Researcher: The target is a DUF4265 domain-containing protein from Nocardia, and the binder is a 72-residue minibinder.
Target sequence: MANLEPYGFPGTLEQLWLERQGEDTFKVSCIPFRVYGLALGDRVRLDPADQQVTELLEKSEHRVIRILLLPTLSDDEATQLHGAIDRAITQSHLKSEWSGDRHIAIDLPPDRDLDTVWALIRDAAKDRMIAWEWGDVEQFQPGDVK
Starting binder: REVAFVRIGPGTASIYFEDVEDAEYLDDGYVLVTVRINGEVVRVRVPRRDFETAKRRYEEEPERYRIHGELQ

Computed backbone of the complex, before any changes:
């Protein structure tokens, strides 16, 4: 498991989709890609003045795995691995979101069989084709860099 | 659905292709995309290849696709 930030995924302004749960309380309805410590189904609070997530109120039992197809792969190799990842996700009935051709975030519910996905991750990481990480390798902290 | 941002670093943005309102192709190999969220305008310079990939995939199979680039 590795931190993906050295591979060109530094901190960012990340758009999330939310479902309102109360006056200033929302549930994350997407798969967070770069923020650490948030996952599908988490309850958060927004600052209505700037639409920023200011607080994690309650964790869901979901986790996020993020995979980067390394730049050392040719376009053909990346396309083949992309397809293999999509097939494993479909076979496991998981939800995922891609950013470009080489970066994917996968939602992991607490009760899913992950054997197919883990086998793929293990083999690809051993062959140095990907870097991957848990999305909760760090706790959520709202950023204030501007 | 509703939309929010998490600010976790300088100078870049990650947005959903589905929410892009405008795209201007630049002559340096980037696309300047515009997202409007609750009246706030966010502009991001995205590599053309990444934008075209998201556009093609969304047109073929409407799914959530992200694009990433420099915040303007």
């Amino acid at each position: 498991m590795a931190n993906l930030e050295p591979y060109g995924f530094p901190g960012t302004l990340e758009q999330l989709w939310l479902e309102r749960q109360g006056e200033d309380t929302f549930k994350v309805s997407c798969i967070p890609f770069r923020v650490y410590g948030l996952a599908l189904g988490d309850r958060v609070r927004l600052d209505p003045a700037d639409q920023q997530v200011t607080e994690l109120l309650e964790k869901s039992e979901h986790r996020v795995i993020r995979i980067l197809l390394l730049p050392t792969l040719s376009d053909d190799e990346a396309t083949q691995l992309h397809g293999a990842i999509d097939r494993a996700i479909t076979q496991s009935h998981l939800k995922s979101e891609w950013s470009g051709d080489r970066h994917i975030a996968i939602d992991l519910p607490p009760d899913r069989d992950l054997d197919t996905v883990w086998a793929l991750i293990r083999d690809a990481a051993k062959d140095r084709m990907i870097a991957w990480e848990w999305g909760d390798v760090e706790q959520f902290q709202p950023g204030d860099v501007k | 659905r509703e939309v929010a941002f998490v600010r976790i670093g300088p100078g870049t943005a990650s947005i959903y292709f589905e929410d892009v309102e405008d795209a201007e192709y630049l002559d340096d190999g980037y696309v300047l995309v515009t997202v409007r969220i609750n009246g706030e305008v966010v502009r991001v310079r995205v590599p053309r290849r990444d934008f075209e990939t998201a556009k093609r995939r969304y047109e073929e199979e409407p799914e959530r696709y992200r694009i990433h680039g420099e915040l303007q």
What does the site look like?

Modeller: It centers on target strands, with Leu13, Trp17, Leu18 and Phe26 offering greasy surface and Glu14, Asp75, Glu97 and Asp101 offering negative charge. The binder's first two strands pair with target backbone around residues 12–18 and 51–53, while its Arg49, Arg64 and Arg66 reach acidic residues. Structures and binding here are both computed by a prediction model; no assay measures either.

Researcher: The starting design is the first reference. What do Val3Thr, on strand 1, and Tyr16His, on strand 2, do together?

Modeller: This mutant is predicted to bind more tightly and becomes the reference. Val3 only packs against the target's Gln15, whereas Thr3 hydrogen-bonds to Gln15 and to the backbone of Leu16. His16 keeps Tyr16's packing on Gln15 and Trp17, adds Cys30 and gives up Glu97. The added polar contacts at position 3 probably help, but the pair is not separated.

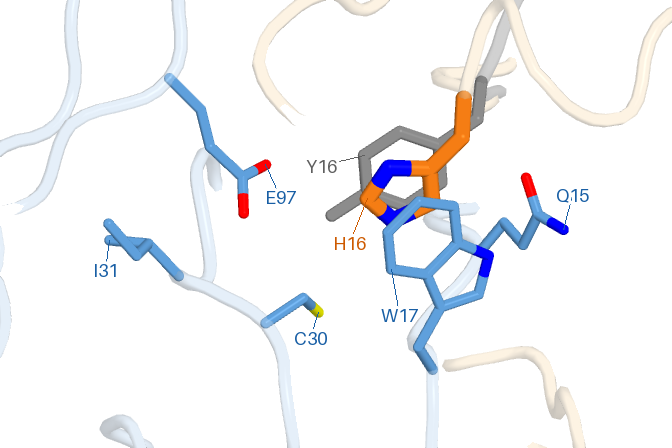
Tyr16His beside the target's Gln15, Trp17, Cys30, Ile31 and Glu97, with the old side chain gray, the new one orange and the target's residues blue. Only one of the repeated predictions is pictured each time, with dashes for its possible hydrogen bonds; the description keeps to bonds found in a majority of the models.

Researcher: Next, two loop positions: Gly11Arg and Asp19Met.

Modeller: The mutant outperforms the reference in silico, so both replacements stay. Asp19 hydrogen-bonds to the target's Gln15 and Trp17; Met19 packs on the same two residues instead. A greasy side chain plausibly suits Trp17 better than a charged one. Arg11 makes only slight contact with Pro10 and Gly11, so its share is unclear.

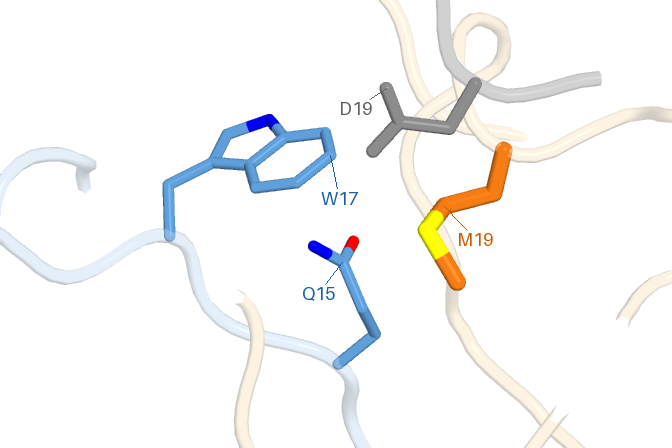
Asp19Met beside the target's Gln15 and Trp17.

Researcher: What about Thr3Ile on strand 1 with Asn38Asp in a loop?

Modeller: Predicted binding is far weaker, and the reference stands. Ile3 still packs on Gln15 and Trp17 but loses both of Thr3's hydrogen bonds. Asn38 hydrogen-bonds to the backbone of the target's Asp50, and Asp38 does not. Placing a negative charge near Asp50 may add repulsion.

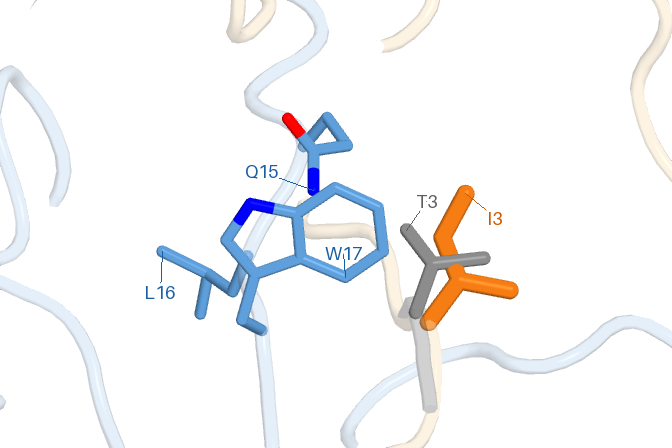
Thr3Ile beside the target's Gln15, Leu16 and Trp17.

Researcher: Four replacements now: Ala4Val on strand 1, and Ile8Leu, Glu18Lys and Arg64Gln in loops.

Modeller: This mutant scores far below the reference and is dropped. Val4, Leu8 and Lys18 keep the direct contacts of the residues they replace. Gln64 loses Arg64's salt bridge with the target's Asp86 and its hydrogen bonds to Ser96. Phe5, itself unchanged, loses its backbone pairing with Gln51 and Val53. Losing the positive charge at 64 is a likely contributor, though not an isolated one.

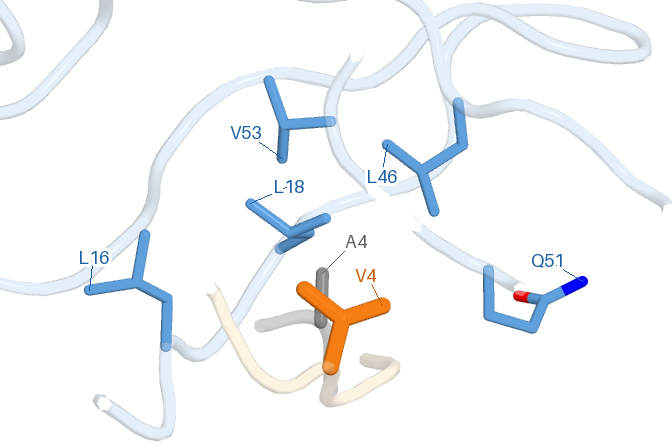
Ala4Val beside the target's Leu16, Leu18, Leu46, Gln51 and Val53.

Researcher: And Glu18Lys with Asn38Thr, both in loops?

Modeller: Affinity is expected to fall, plainly though not drastically, so neither is kept. Lys18 packs on the target's Trp17 just as Glu18 does. Thr38 loses the hydrogen bond to Asp50's backbone and touches Asp50 and Gln51 only lightly. The lost hydrogen bond may matter, as may the salt bridge that Arg49 no longer makes with Asp101.

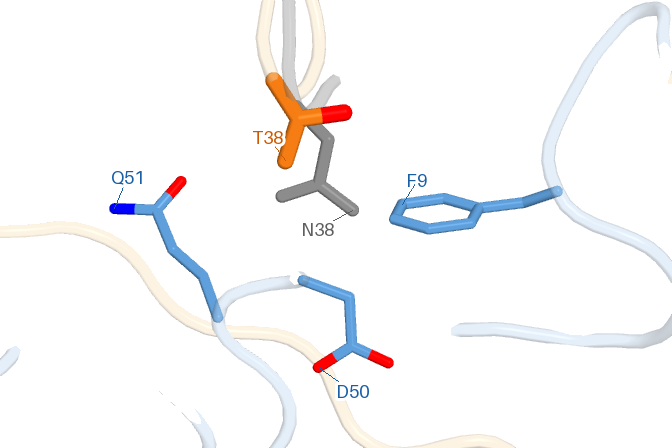
Asn38Thr beside the target's Phe9, Asp50 and Gln51.

Researcher: Consider Arg1Ile at the start of the chain, Thr12Val on strand 2, and Arg49Ile and Arg57His on helix 1.

Modeller: The mutant is predicted to bind far more weakly, and the model finds no placement it trusts. In the reference, Arg1 packs on Trp17, Thr12 hydrogen-bonds to the target's own Thr12 and to Gly11's backbone, Arg49 bridges Asp75 and Asp101, and Arg57 hydrogen-bonds to His82. Ile49 cannot form a salt bridge, which is one plausible cause among four replacements.

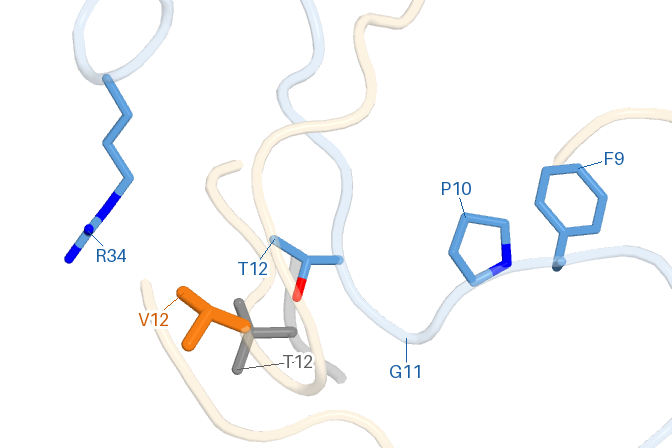
Thr12Val beside the target's Phe9, Pro10, Gly11, Thr12 and Arg34.

Researcher: Ala4Asn on strand 1 and Asp50Asn on helix 1?

Modeller: It underperforms the reference by a wide margin in silico. Ala4 packs on the target's Leu18 and Leu46; Asn4 leaves both and contacts Gln51 instead, while Phe5 loses its backbone pairing with Gln51. Asn50 still packs on Gly100. A polar side chain probably fits poorly beside those leucines.

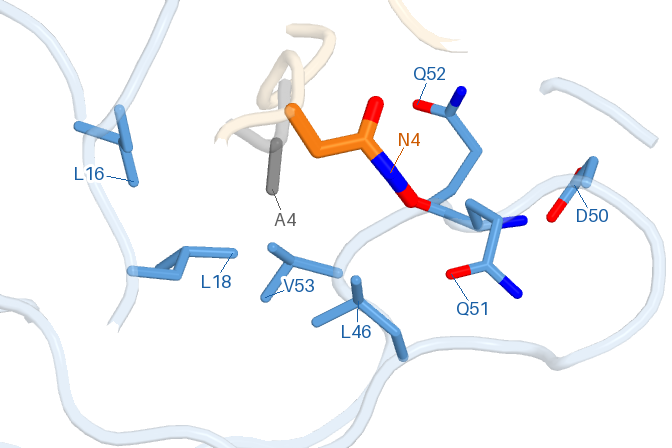
Ala4Asn beside the target's Leu16, Leu18, Leu46, Asp50, Gln51, Gln52 and Val53.

Researcher: Then His16Phe on strand 2, with Gly69Glu on strand 6.

Modeller: Predicted binding is much weaker, with no reliable docked arrangement. In the reference, His16 hydrogen-bonds to the target's Gln15, Trp17 and Glu97 and packs on all three. Phe16 keeps an aromatic ring but has no polar group to offer them, a likely handicap. Gly69 has no lasting contact, so the effect of Glu69 is unknown.

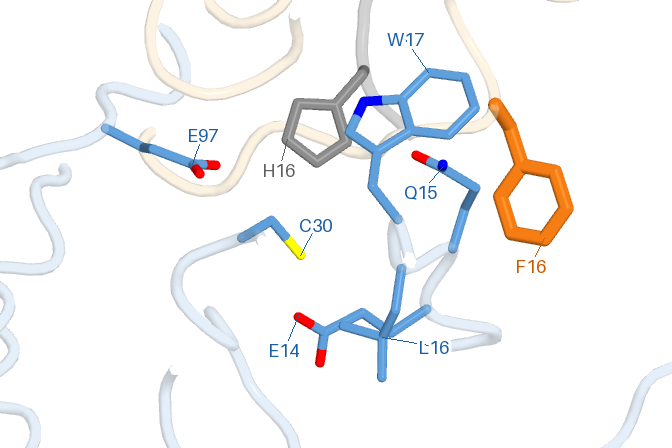
His16Phe, laid onto the earlier design's pose, beside the target's Glu14, Gln15, Leu16, Trp17, Cys30 and Glu97.

Researcher: Ala13Ser on strand 2 and Asn38Val in the loop?

Modeller: This pair scores far below the reference, and its binding position is left unresolved. Ala13 only grazes the target's Thr12 and Leu13. Val38's side chain cannot replace Asn38's hydrogen bond to Asp50's backbone, which may be part of the cost.

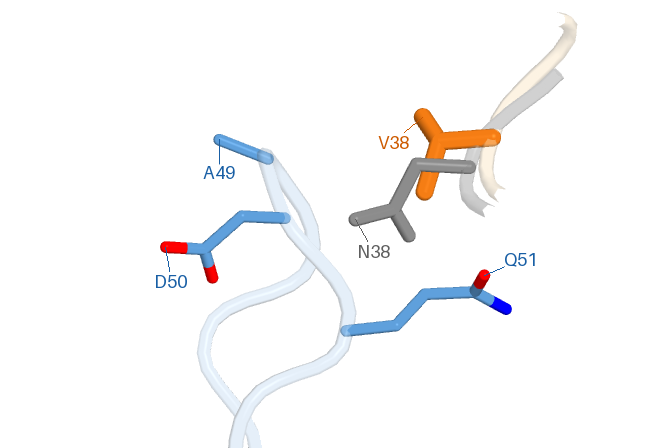
Asn38Val beside the target's Ala49, Asp50 and Gln51.

Researcher: Ala13Tyr on strand 2, alongside Asp50Asn on helix 1?

Modeller: The mutant is expected to reduce affinity severely, again without a dependable pose. Ala13 lies lightly against Thr12 and Leu13, and Tyr13 is far bulkier, so crowding is a reasonable suspicion. Asp50 packs on the target's Gly100; what Asn50 contributes cannot be separated.

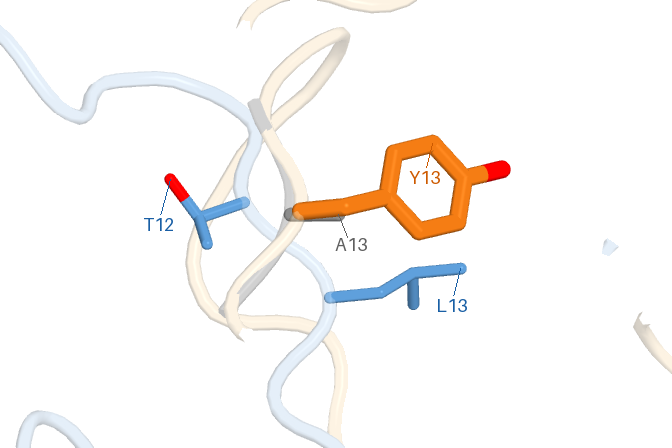
Ala13Tyr beside the target's Thr12 and Leu13.

Researcher: Arg1Tyr at the start of the chain with Glu63Asp in a loop?

Modeller: It is predicted to bind far more weakly, so the reference holds. Yet Tyr1 keeps the packing on Trp17 and adds Glu19 and Ser29. Asp63 loses only a light touch on Glu97. These contacts do not explain so large a drop.

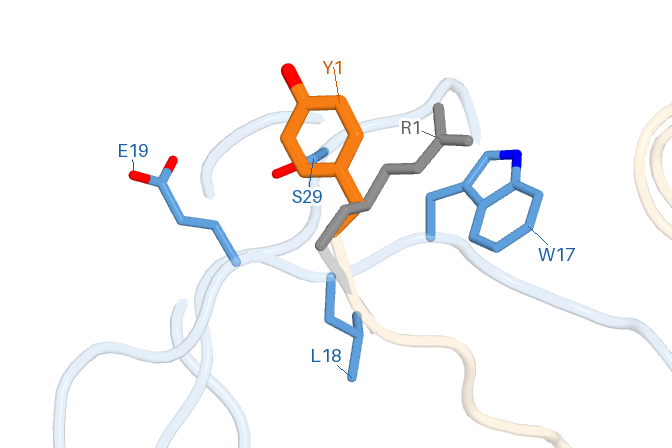
Arg1Tyr beside the target's Trp17, Leu18, Glu19 and Ser29.

Researcher: How about Ile37Thr on strand 4 and Glu63Phe in the loop?

Modeller: The mutant falls far short of the reference in silico. Thr37 trades a light touch on the target's Leu13 for one on Gln15, and Phe63 finds no lasting partner. Elsewhere, Thr3 loses its hydrogen bonds to Gln15 and Leu16's backbone, and Phe5 its backbone pairing with Gln51. Those losses fit the result, but which replacement causes them is unclear.

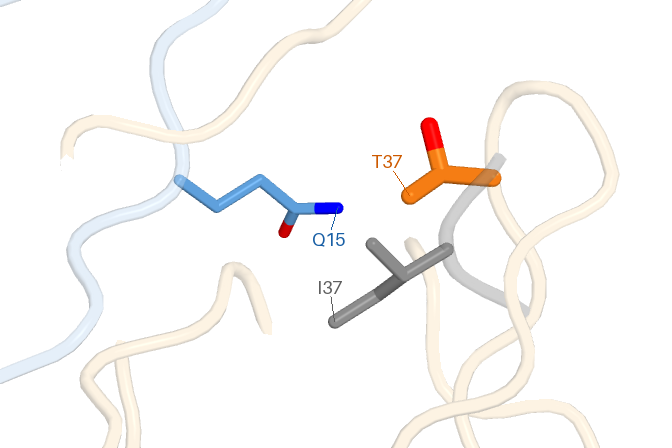
Ile37Thr beside the target's Gln15, with the old binder laid onto the new pose.

Researcher: Four at once: Glu2Ile and Phe5Tyr on strand 1, Ile8Asn in a loop, Thr12Ile on strand 2.

Modeller: Predicted binding is stronger, and this mutant becomes the reference. Ile2 gives up a salt bridge with the target's Arg20 and packs on Leu18 and Phe26. Tyr5 retains the strand pairing and adds a hydrogen bond to Asp50's backbone; Asn8 gains one to Thr12's backbone. Ile12 loses Thr12's side-chain hydrogen bonds but keeps the backbone pairing with Leu13. Greasy Ile2 against greasy neighbors is a sensible partial reason, though no replacement is tested alone.

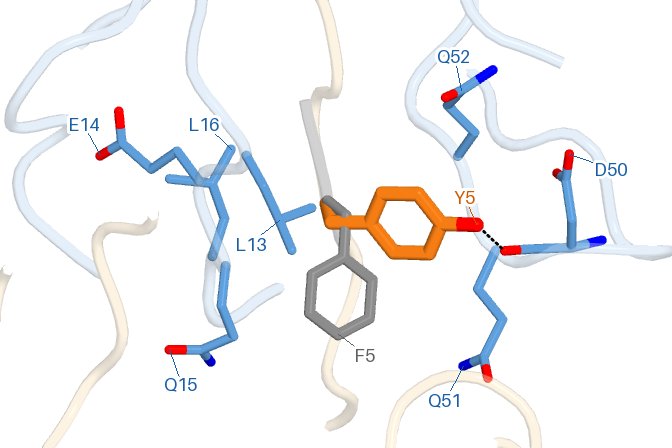
Phe5Tyr beside the target's Leu13, Glu14, Gln15, Leu16, Asp50, Gln51 and Gln52.

Researcher: Now Arg11Lys and Glu18Asp in loops, with Ile12Arg and Ile15Glu on strand 2.

Modeller: This one scores far below the reference, with no pose to rely on. Ile15 packs on the target's Gln15, Ile12 on Thr12, and Glu18 on Trp17; Arg11 contributes little. Glu15 would bring negative charge to a strand running near the target's Glu14, a possible problem among several.

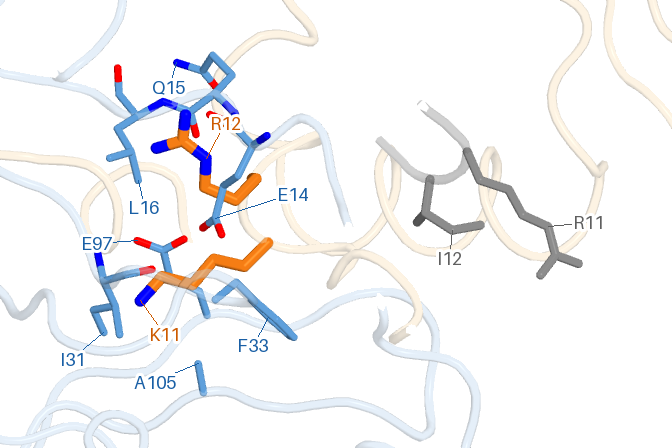
Ile12Arg and Arg11Lys, laid onto the earlier design's pose, beside the target's Glu14, Gln15, Leu16, Ile31, Phe33, Glu97 and Ala105.

Researcher: Asn8Leu and Glu18Ile in loops, plus Ser14Thr and Ile15Val on strand 2?

Modeller: Affinity is expected to drop sharply, and the predicted pose cannot be trusted. Leu8 cannot supply Asn8's side-chain hydrogen bond to Thr12's backbone. That is at most part of the story, since the starting Ile8 lacks it too. Ser14 pairs with Leu13 and Gln15 through backbone, Ile15 packs on Gln15 and Glu18 on Trp17.

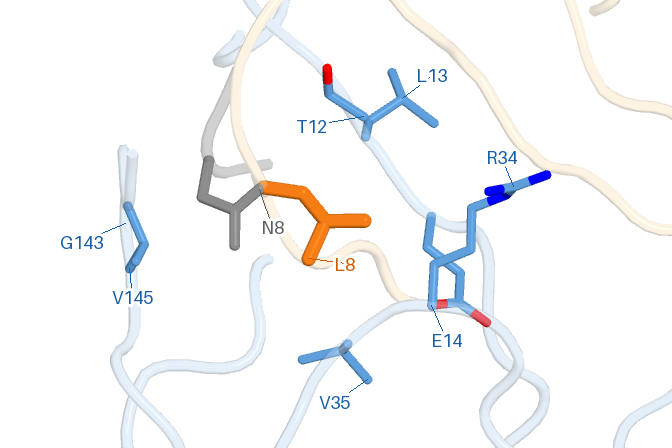
Asn8Leu beside the target's Thr12, Leu13, Glu14, Arg34, Val35, Gly143 and Val145.

Researcher: Thr3Ser on strand 1 and His68Gln on strand 6?

Modeller: The mutant is predicted to bind more tightly, and both replacements are carried forward. Ser3 keeps the hydrogen bond to Gln15 and the packing on Trp17. Gln68 keeps His68's hydrogen bonds to the target's Arg34 and Ser99 and adds one to His103. That extra polar contact may account for some of the gain.

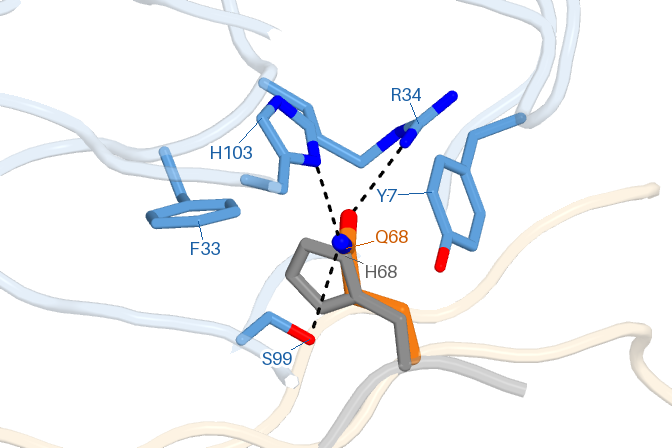
His68Gln beside the target's Tyr7, Phe33, Arg34, Ser99 and His103.

Researcher: Ile12Lys on strand 2 and Tyr65Trp in a loop?

Modeller: Predicted binding is essentially unchanged, so the reference stays as it is. Lys12 keeps the backbone pairing with Leu13 but no longer packs on the target's Arg34, perhaps because the two positive charges repel. Trp65 packs on Trp98 as Tyr65 does, one aromatic standing in for another.

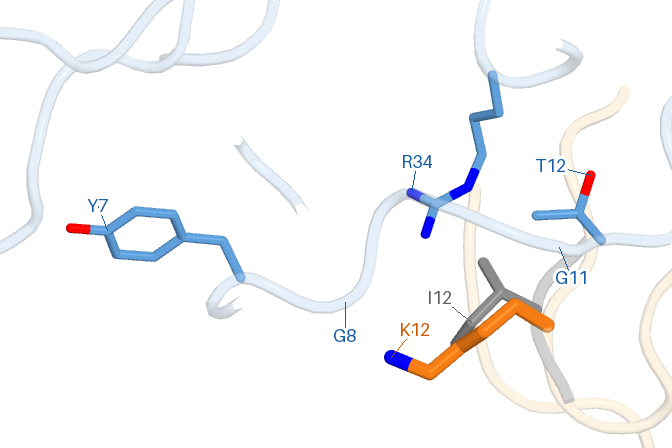
Ile12Lys beside the target's Tyr7, Gly8, Gly11, Thr12 and Arg34.

Researcher: And Tyr5Ser on strand 1 with Asn8Arg in a loop?

Modeller: It is predicted to bind far more weakly, with no credible pose. Tyr5 packs on the target's Leu13 and Gln15, and Ser5 is too small to cover them as well. Arg8 replaces an Asn that hydrogen-bonds to Thr12's backbone, so both changes may contribute.

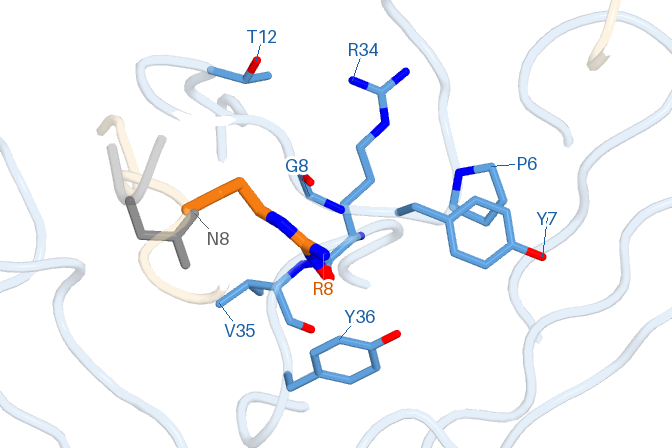
Asn8Arg beside the target's Pro6, Tyr7, Gly8, Thr12, Arg34, Val35 and Tyr36.

Researcher: Which design is best overall, then?

Modeller: The mutant that adds Thr3Ser and His68Gln. It is predicted to bind far more tightly than the starting design, from which it differs by Glu2Ile, Val3Ser, Phe5Tyr, Ile8Asn, Gly11Arg, Thr12Ile, Tyr16His, Asp19Met and His68Gln.
Final binder: RISAYVRNGPRIASIHFEMVEDAEYLDDGYVLVTVRINGEVVRVRVPRRDFETAKRRYEEEPERYRIQGELQ

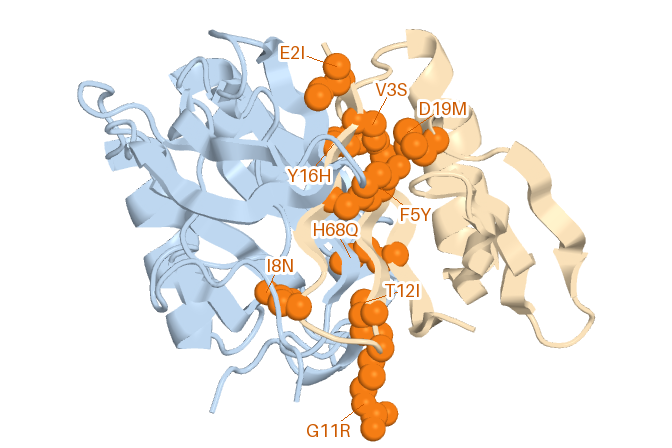
The whole final complex, target pale blue and binder pale orange, with side chains that differ from the start as orange spheres.

Researcher: What does this target want from a binder?

Modeller: The predictions favor a strand 1 that pairs with target backbone and varies its side chains: greasy at 2 for Leu18 and Phe26, a small hydroxyl at 3 for Gln15, small Ala at 4 beside Leu18 and Leu46, and an aromatic at 5 over Leu13 and Gln15. On strand 2, His16 is favored over Tyr or Phe near Gln15, Trp17 and Glu97, and Met19 suits Trp17.

Positive charge belongs at 49 and 64, facing Asp75 and Asp86. Arg66, never varied, bridges Glu14 and Glu97. Gln68 serves Arg34, Ser99 and His103, and Asn38 looks worth keeping, since Asp, Thr and Val there all appear in weaker mutants.

Position 12 is more forgiving: Thr, Ile and Lys all appear in good designs, though Val and Arg appear only in poor ones. What to avoid is a polar Asn at 4, a small Ser at 5, bulk at 13, and loss of the arginines at 49 and 64. Most of these replacements are tested in company, so each lesson is a lead rather than a proven rule.